The target is a GreA/GreB family elongation factor from Cytophagales: MMTTGQKRIVTLEDYNRLMQLIEPLRVKREMPLHVEHLLARLGNAELVDQQEVGKNIITMNTKMLLKNLSNGREAQITLAYPKEANHLNSRISIFSDIGVSLLGSKRGEVVTWQTPVGQGQFCVEEVLYQPEAAKEFQL

The starting design is a 65-residue minibinder: MSKFDKYSEEELREILKKFYDRFEKYYGMPLKPFLDINTLTKEELVMAADYLEKKIEEYEKKYLN

The predicted pose of the binder on its target:
């Protein structure tokens, strides 16, 4: 079964910045599998202007409440660029299996990703902060 | 068959504490809220150790060596 729903929505601004980060890895032919998946998702994404993106879409730097459906545990996490990832503040790198699964999903969507103990299902329960909805376009 | 099968649960939990710290630091992913070491079965401890060792080694090879 295909893991998550349909075409992902990504802002043009996030798309451009992510492609700039991926390019060196592509040139060196040193792309991990999850980055290959990110590139594929970006290539198939519906691109929207950051001023037009829906408030429930997971964009870069979006903070969300994520629920593990197998045990009901929840955590607040932020989807972050790699250099800004920080486990002390729950900032998850876009260059991770879960990060790739979250980008462009929406509130209420169930995403899947590989966990240390098997494939997990997680629900995006709430969008707690989206830069675009807060009109903070320079993050 | 994993190299971690030979360890006791107590030994695996000690190993995983270190693996969790390094993985969370390297990947910025919160494991502790979703996957508490103390709630894992022996089988799950072994699976987690295998997975995390591989991810830690991938990171260190690519970015620290």
């Amino acid at each position: 079964m295909m893991t998550t729903g349909q075409k992902r929505i990504v802002t043009l601004e996030d798309y451009n910045r992510l492609m700039q980060l991926i390019e060196p890895l592509r040139v060196k032919r040193e792309m991990p599998l999850h980055v290959e998946h990110l590139l594929a998702r970006l290539g198939n994404a519906e691109l929207v202007d950051q001023q037009e993106v829906g408030k429930n879409i997971i964009t870069m730097n979006t903070k969300m409440l994520l629920k593990n459906l197998s045990n009901g545990r929840e955590a607040q996490i932020t989807l972050a660029y790699p250099k800004e990832a920080n486990h002390l503040n729950s900032r998850i790198s876009i260059f991770s299996d879960i990060g790739v699964s979250l980008l462009g999903s929406k509130r209420g969507e169930v995403v899947t990703w590989q966990t240390p103990v098997g494939q997990g299902q997680f629900c995006v329960e709430e969008v707690l902060y989206q830069p675009e909805a807060a009109k903070e376009f320079q993050l | 068959m994993s190299k971690f099968d030979k360890y006791s649960e107590e030994e695996l939990r000690e190993i995983l504490k270190k693996f969790y710290d390094r993985f969370e630091k390297y990947y910025g992913m919160p494991l502790k809220p979703f996957l508490d070491i103390n709630t894992l079965t022996k089988e799950e401890l072994v699976m987690a150790a295998d997975y995390l060792e591989k991810k830690i080694e991938e990171y260190e090879k690519k970015y620290l060596n």

A loop between two binder helices lies across a largely hydrophobic target surface that includes Ala75, Ile92, Ile98 and Phe122. The first helix touches target His87, and the second covers target Pro116 and Val117. All structures and binding effects here are computed, not measured.

## Loop positions 29, 30 and 34

What happens with binder swaps Met29→Asn, Pro30→Met, Phe34→Met and Ala48→Ile?

Prediction: Computed binding drops sharply, leaving no reliable pose. In the parent, Met29 touches target Ile98 and Trp113, and Phe34 meets target Leu66 and Phe122. Disturbing this hydrophobic packing may be costly.

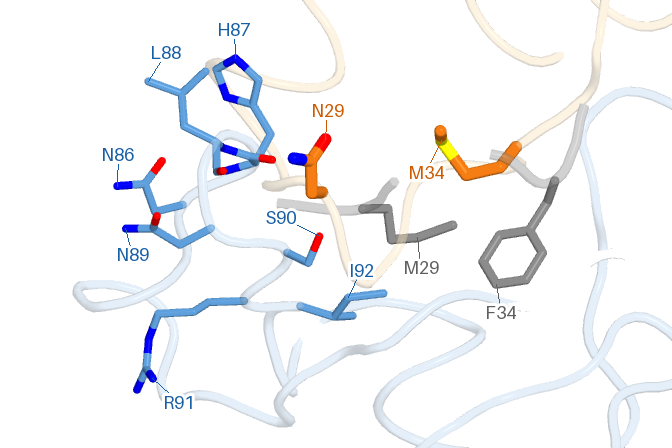
Phe34→Met and Met29→Asn on the parent's pose near target His87 and Ile92, with old side chains gray, new ones orange and target residues blue. The close-ups each come from a single predicted structure, whose polar contacts are dashed; the text goes by what most predictions agree on, which may be fewer bonds.

## Leucines 31 and 52

How do Lys25→Arg, Leu31→Met, Glu44→Ala and Leu52→Trp fare?

Prediction: They are predicted to destabilize the complex greatly, and the binder's placement becomes uncertain. Both parent leucines rest on target Pro116, where tryptophan may be too bulky.

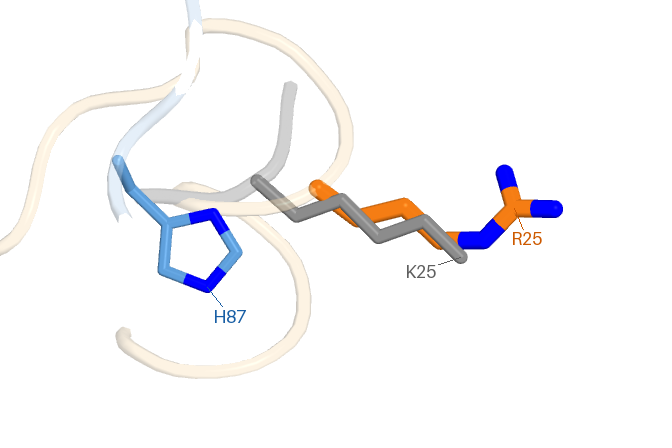
Lys25→Arg on the parent's pose, beside target His87.

## Reversing a charge

Does Lys25→Glu matter?

Prediction: Computed binding is about the same, so lysine stays. Glutamate only grazes target His87, suggesting that lysine's closer contact from the first helix contributes little.

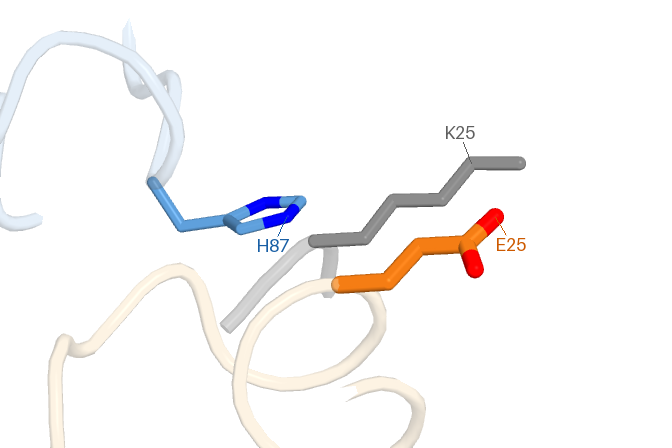
Lys25→Glu beside target His87.

## Two polar side chains

What about Gly28→His in the loop and Met47→Gln in the second helix?

Prediction: Predicted binding is stronger, and this mutant becomes the parent sequence. Where glycine made only glancing contact, His28 meets target Ala85 and forms a backbone-to-backbone hydrogen bond with target Ser93. Gln47 keeps methionine's packing against target Val117 and adds a hydrogen bond to its backbone. Either swap could account for the gain.

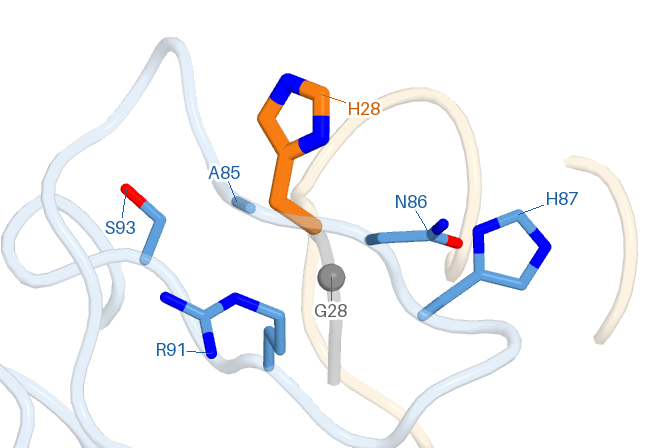
Gly28→His near target Ala85, His87 and Ser93.

## An acid at 39

What does Thr39→Glu do?

Prediction: Computed binding goes up, and the swap is kept. Threonine had no lasting target contact, but glutamate forms a salt bridge with target Arg73, as binder Asp36 now does too. Pairing loop acids with this positive charge probably explains the gain.

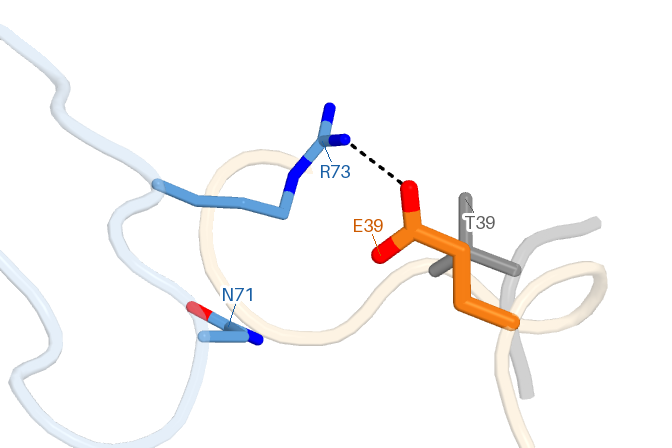
Thr39→Glu near target Asn71 and Arg73.

## Branching in the loop

How does the loop take Phe34→Val, Leu35→Ile and Ile37→Lys?

Prediction: Predicted binding is much weaker, with no dependable pose. Valine may be too short to replace phenylalanine against target Leu66, Ile77 and Phe122, though the other swaps could share the blame.

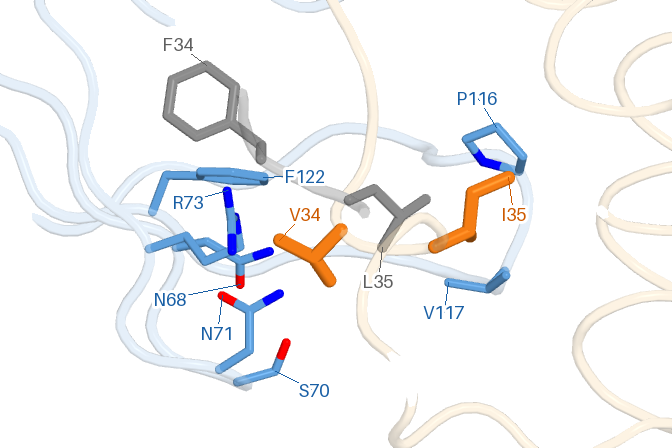
Phe34→Val and Leu35→Ile on the parent's pose, near target Pro116, Val117 and Phe122.

## Resizing the aromatics

What follows from Met29→Gln, Phe34→Leu, Tyr51→Trp and Lys62→Arg?

Prediction: The set is predicted to stabilize the complex and enters the parent sequence. Gln29 still touches target Ile98 and adds a hydrogen bond to the target's Gln114 backbone. Leu34 preserves packing on target Ala75 and Phe122, Trp51 covers target Thr115 and Pro116, and Arg62 merely brushes the target. No single swap can take the credit.

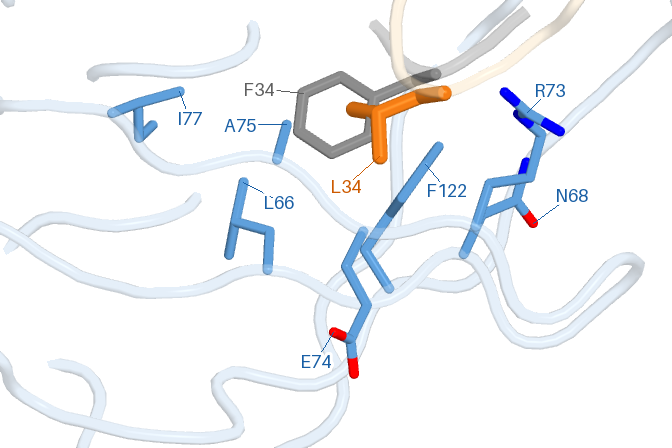
Phe34→Leu among target Leu66, Ala75 and Phe122.

## Isoleucine at 33

How do Pro33→Ile and Arg62→Lys compare with the parent?

Prediction: Computed binding goes down. Pro33 sat on target Ala75, whereas isoleucine meets target His87, Ser90 and Ile92. The binder shifts and its His28 loses its packing, so proline's rigid ring may help position the loop.

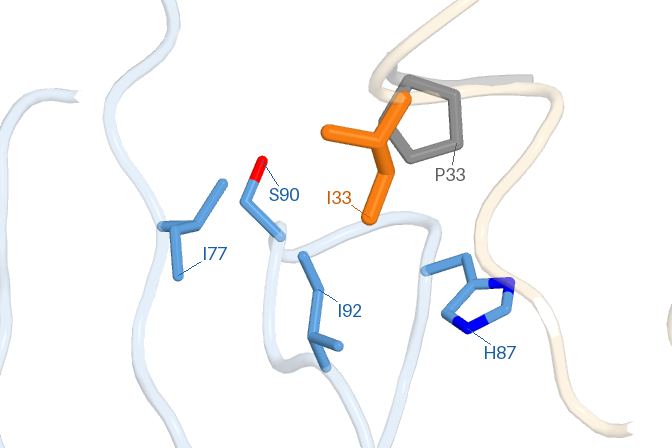
Pro33→Ile near target His87, Ser90 and Ile92, with the parent laid onto the new pose.

## Methionine at 34

What about Glu24→Lys, Leu34→Met and Glu44→Gln?

Prediction: Predicted binding is far weaker, and no trustworthy pose emerges. Flexible methionine may fit target Ala75 and Phe122 less well than leucine, but the binder also loses two acids.

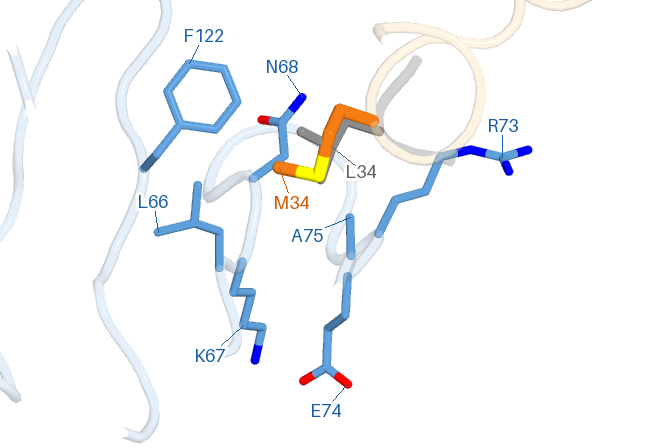
Leu34→Met near target Ala75 and Phe122.

## More rings, shorter chains

Where do Leu34→Phe, Asp36→Tyr, Glu39→Asp and Gln47→Asn lead?

Prediction: They are predicted to destabilize the complex. Phe34 packs and Asp39 keeps its salt bridge to target Arg73, but neutral Tyr36 cannot form one. The shorter Asn47 also loses contact with target Val117. Those losses are plausible causes.

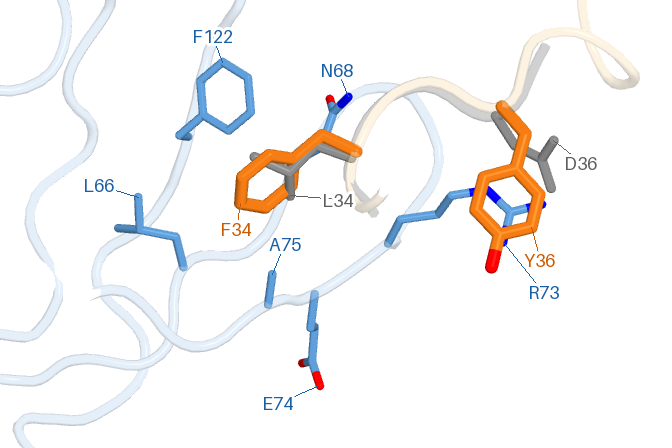
Leu34→Phe and Asp36→Tyr near target Arg73 and Phe122.

## Isoleucine at 30

What comes of Arg13→Lys, Pro30→Ile and Lys32→Arg?

Prediction: Computed binding rises, and all three join the parent sequence. Pro30 touched target Ile98, while isoleucine lies against target Ile77 and Ile92, a natural hydrophobic match. Lys13 and Arg32 make little or no contact, so Ile30 is a plausible contributor, though it is not tested alone.

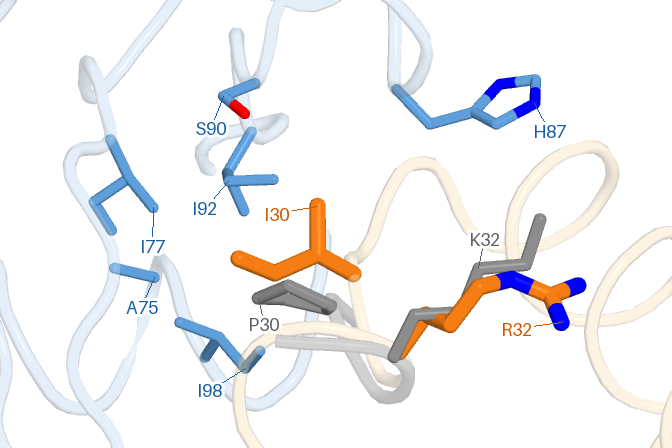
Pro30→Ile and Lys32→Arg near target Ile77, Ile92 and Ile98.

## Along the helices

How do Glu24→Asp, Leu52→Phe and Glu58→Met perform?

Prediction: Predicted binding is much weaker. Asp24 and Phe52 retain their target partners, His87 and Pro116, but binder His28 loses its backbone bond to target Ser93. Binder Lys55 gains a salt bridge with target Asp97, so the contacts do not fully explain the drop.

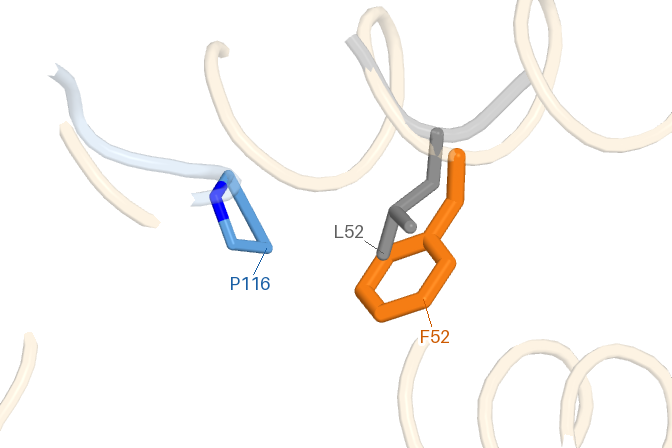
Leu52→Phe against target Pro116.

## Positions 30 and 44

What if Ile30→Gln accompanies Glu44→Trp?

Prediction: Computed binding falls steeply, with no clear placement. Glutamine may suit hydrophobic target Ile77 and Ile92 poorly, and tryptophan may crowd target Val117.

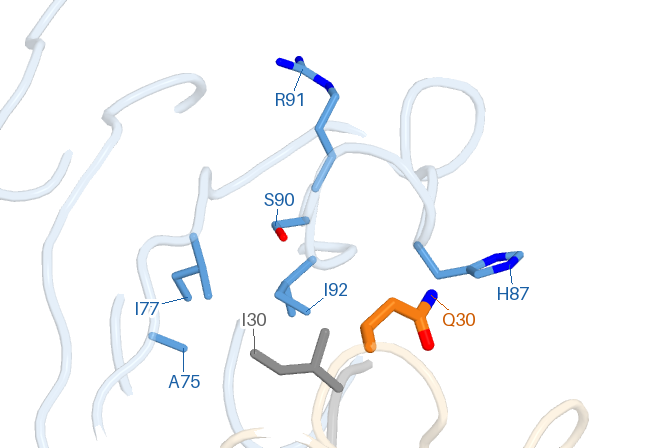
Ile30→Gln near target Ile77 and Ile92.

## Neighboring leucines

How about Leu34→Glu, Leu35→Phe and Glu58→Gln?

Prediction: This set is predicted to destabilize the complex severely, leaving its geometry uncertain. Burying a charge against target Ala75 and Phe122 is probably costly, and phenylalanine may not fit Leu35's place on target Pro116 and Val117.

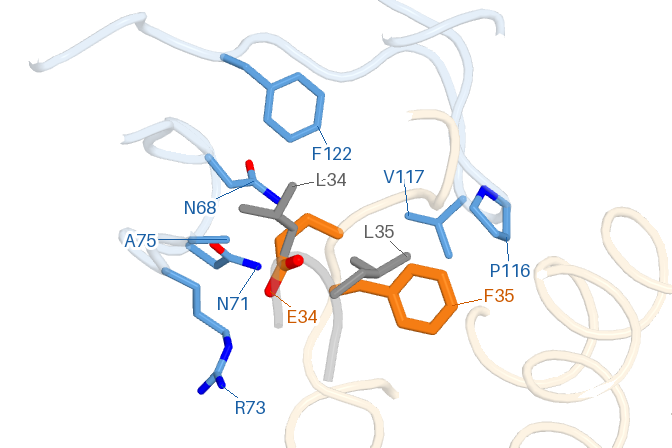
Leu34→Glu and Leu35→Phe on the parent's pose, near target Ala75, Pro116 and Phe122.

## First helix and loop

What do Glu24→Phe, Tyr27→Phe, Arg32→Thr and Leu34→Asn do?

Prediction: Predicted binding is far weaker, without a convincing pose. Polar asparagine may forfeit leucine's packing on target Phe122, although the helix residues touching target His87 and Leu33 change too.

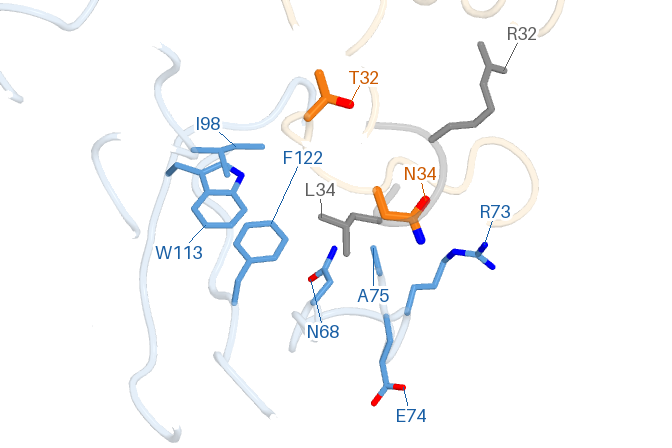
Leu34→Asn and Arg32→Thr on the parent's pose, near target Arg73, Ala75 and Phe122.

## Positions 33 and 52

What is the effect of Pro33→Gln with Leu52→Val?

Prediction: Computed binding goes down sharply. The new residues still touch target Ala75 and Pro116, respectively, but backbone hydrogen bonds to target Arg73 and Ser93 disappear. Again, losing Pro33 may unsettle the loop.

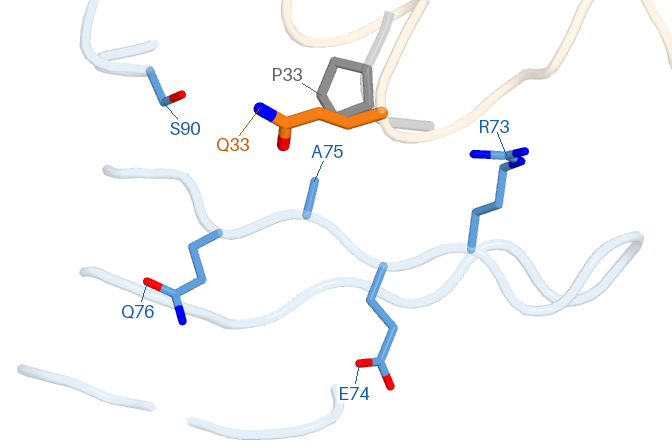
Pro33→Gln near target Arg73 and Ala75.

## An acid and two reversions

How do Gln29→Asp, Trp51→Tyr and Arg62→Lys fare?

Prediction: Predicted binding is essentially unchanged, and the parent sequence stays. Asp29 keeps a hydrogen bond to target Asp97's backbone but brings like charges together, while Tyr51 adds a hydrogen bond to that same residue. These effects may cancel.

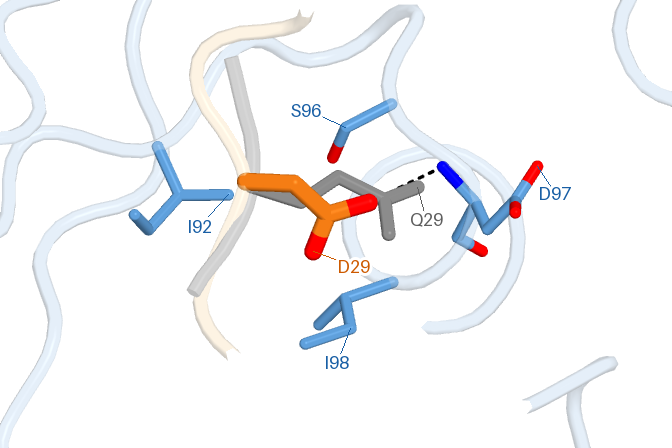
Gln29→Asp near target Ser96, Asp97 and Ile98.

## Positions 31, 32 and 52

What happens with Leu31→Met, Arg32→Ala and Leu52→Ser?

Prediction: The mutant is predicted to destabilize the complex greatly, and its pose cannot be placed with confidence. In the parent, Arg32 only skims target Arg73, but both leucines press against target Pro116. Flexible methionine and small, polar serine may cover that nonpolar ring less well.

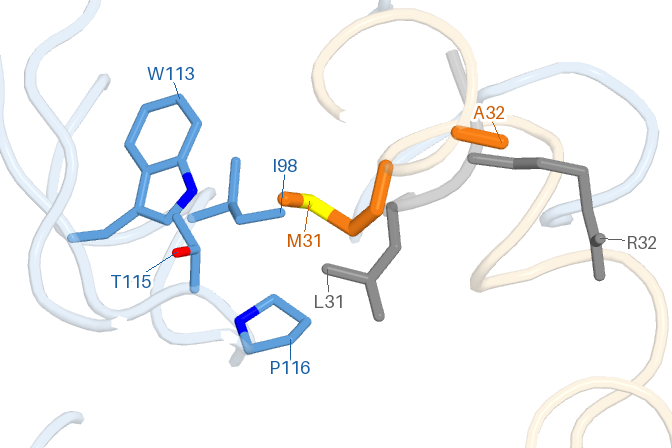
Leu31→Met and Arg32→Ala near target Ile98, Trp113 and Pro116.

## Methionine at 62

Does Arg62→Met make a difference?

Prediction: Computed binding holds about level, and arginine stays. Methionine loses the hydrogen bond to target Met31's backbone, suggesting that this contact near the helix's end matters little.

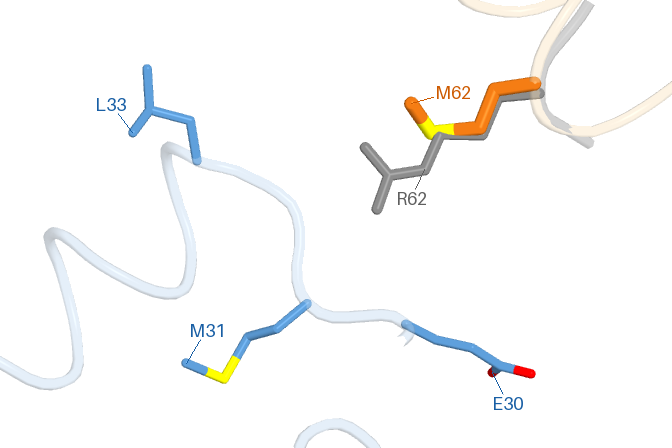
Arg62→Met near target Glu30, Met31 and Leu33.

## What the predictions favor

The best design is the mutant that brings in Ile30, and its predicted binding is far stronger than the starting design's. It carries Arg13→Lys, Gly28→His, Met29→Gln, Pro30→Ile, Lys32→Arg, Phe34→Leu, Thr39→Glu, Met47→Gln, Tyr51→Trp and Lys62→Arg.

Its sequence is: MSKFDKYSEEELKEILKKFYDRFEKYYHQILRPLLDINELTKEELVQAADWLEKKIEEYEKRYLN

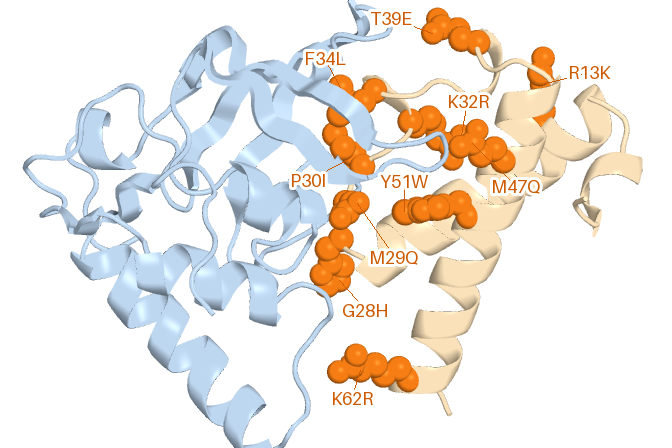
The whole final complex, with the target pale blue, the binder pale orange and side chains that differ from the start shown as orange spheres.

The predictions favor a binder whose loop carries much of the interface with well-fitted hydrophobic side chains. Binder Ile30 lies against target Ile77 and Ile92, and binder Leu34 against target Ala75 and Phe122, where phenylalanine also fits. Binder Pro33 probably holds the loop in shape. Around target Pro116, the favored binder residues are leucines at 31, 35 and 52 and an aromatic ring at 51.

Polar contacts surround this packing. The predictions favor acids at binder positions 36 and 39 to pair with target Arg73, along with binder His28, Gln29 and Gln47, which all form hydrogen bonds to the target's backbone. Binder positions 25 and 62 look more forgiving, since each accepts a single swap with little computed effect.

The predictions argue against polar side chains at binder positions 30 and 34, methionine or valine at 34, and replacing Pro33, Glu44 or the leucines at 31, 35 and 52. Each of those changes comes bundled with other swaps, so these cautions are inferences from a pattern.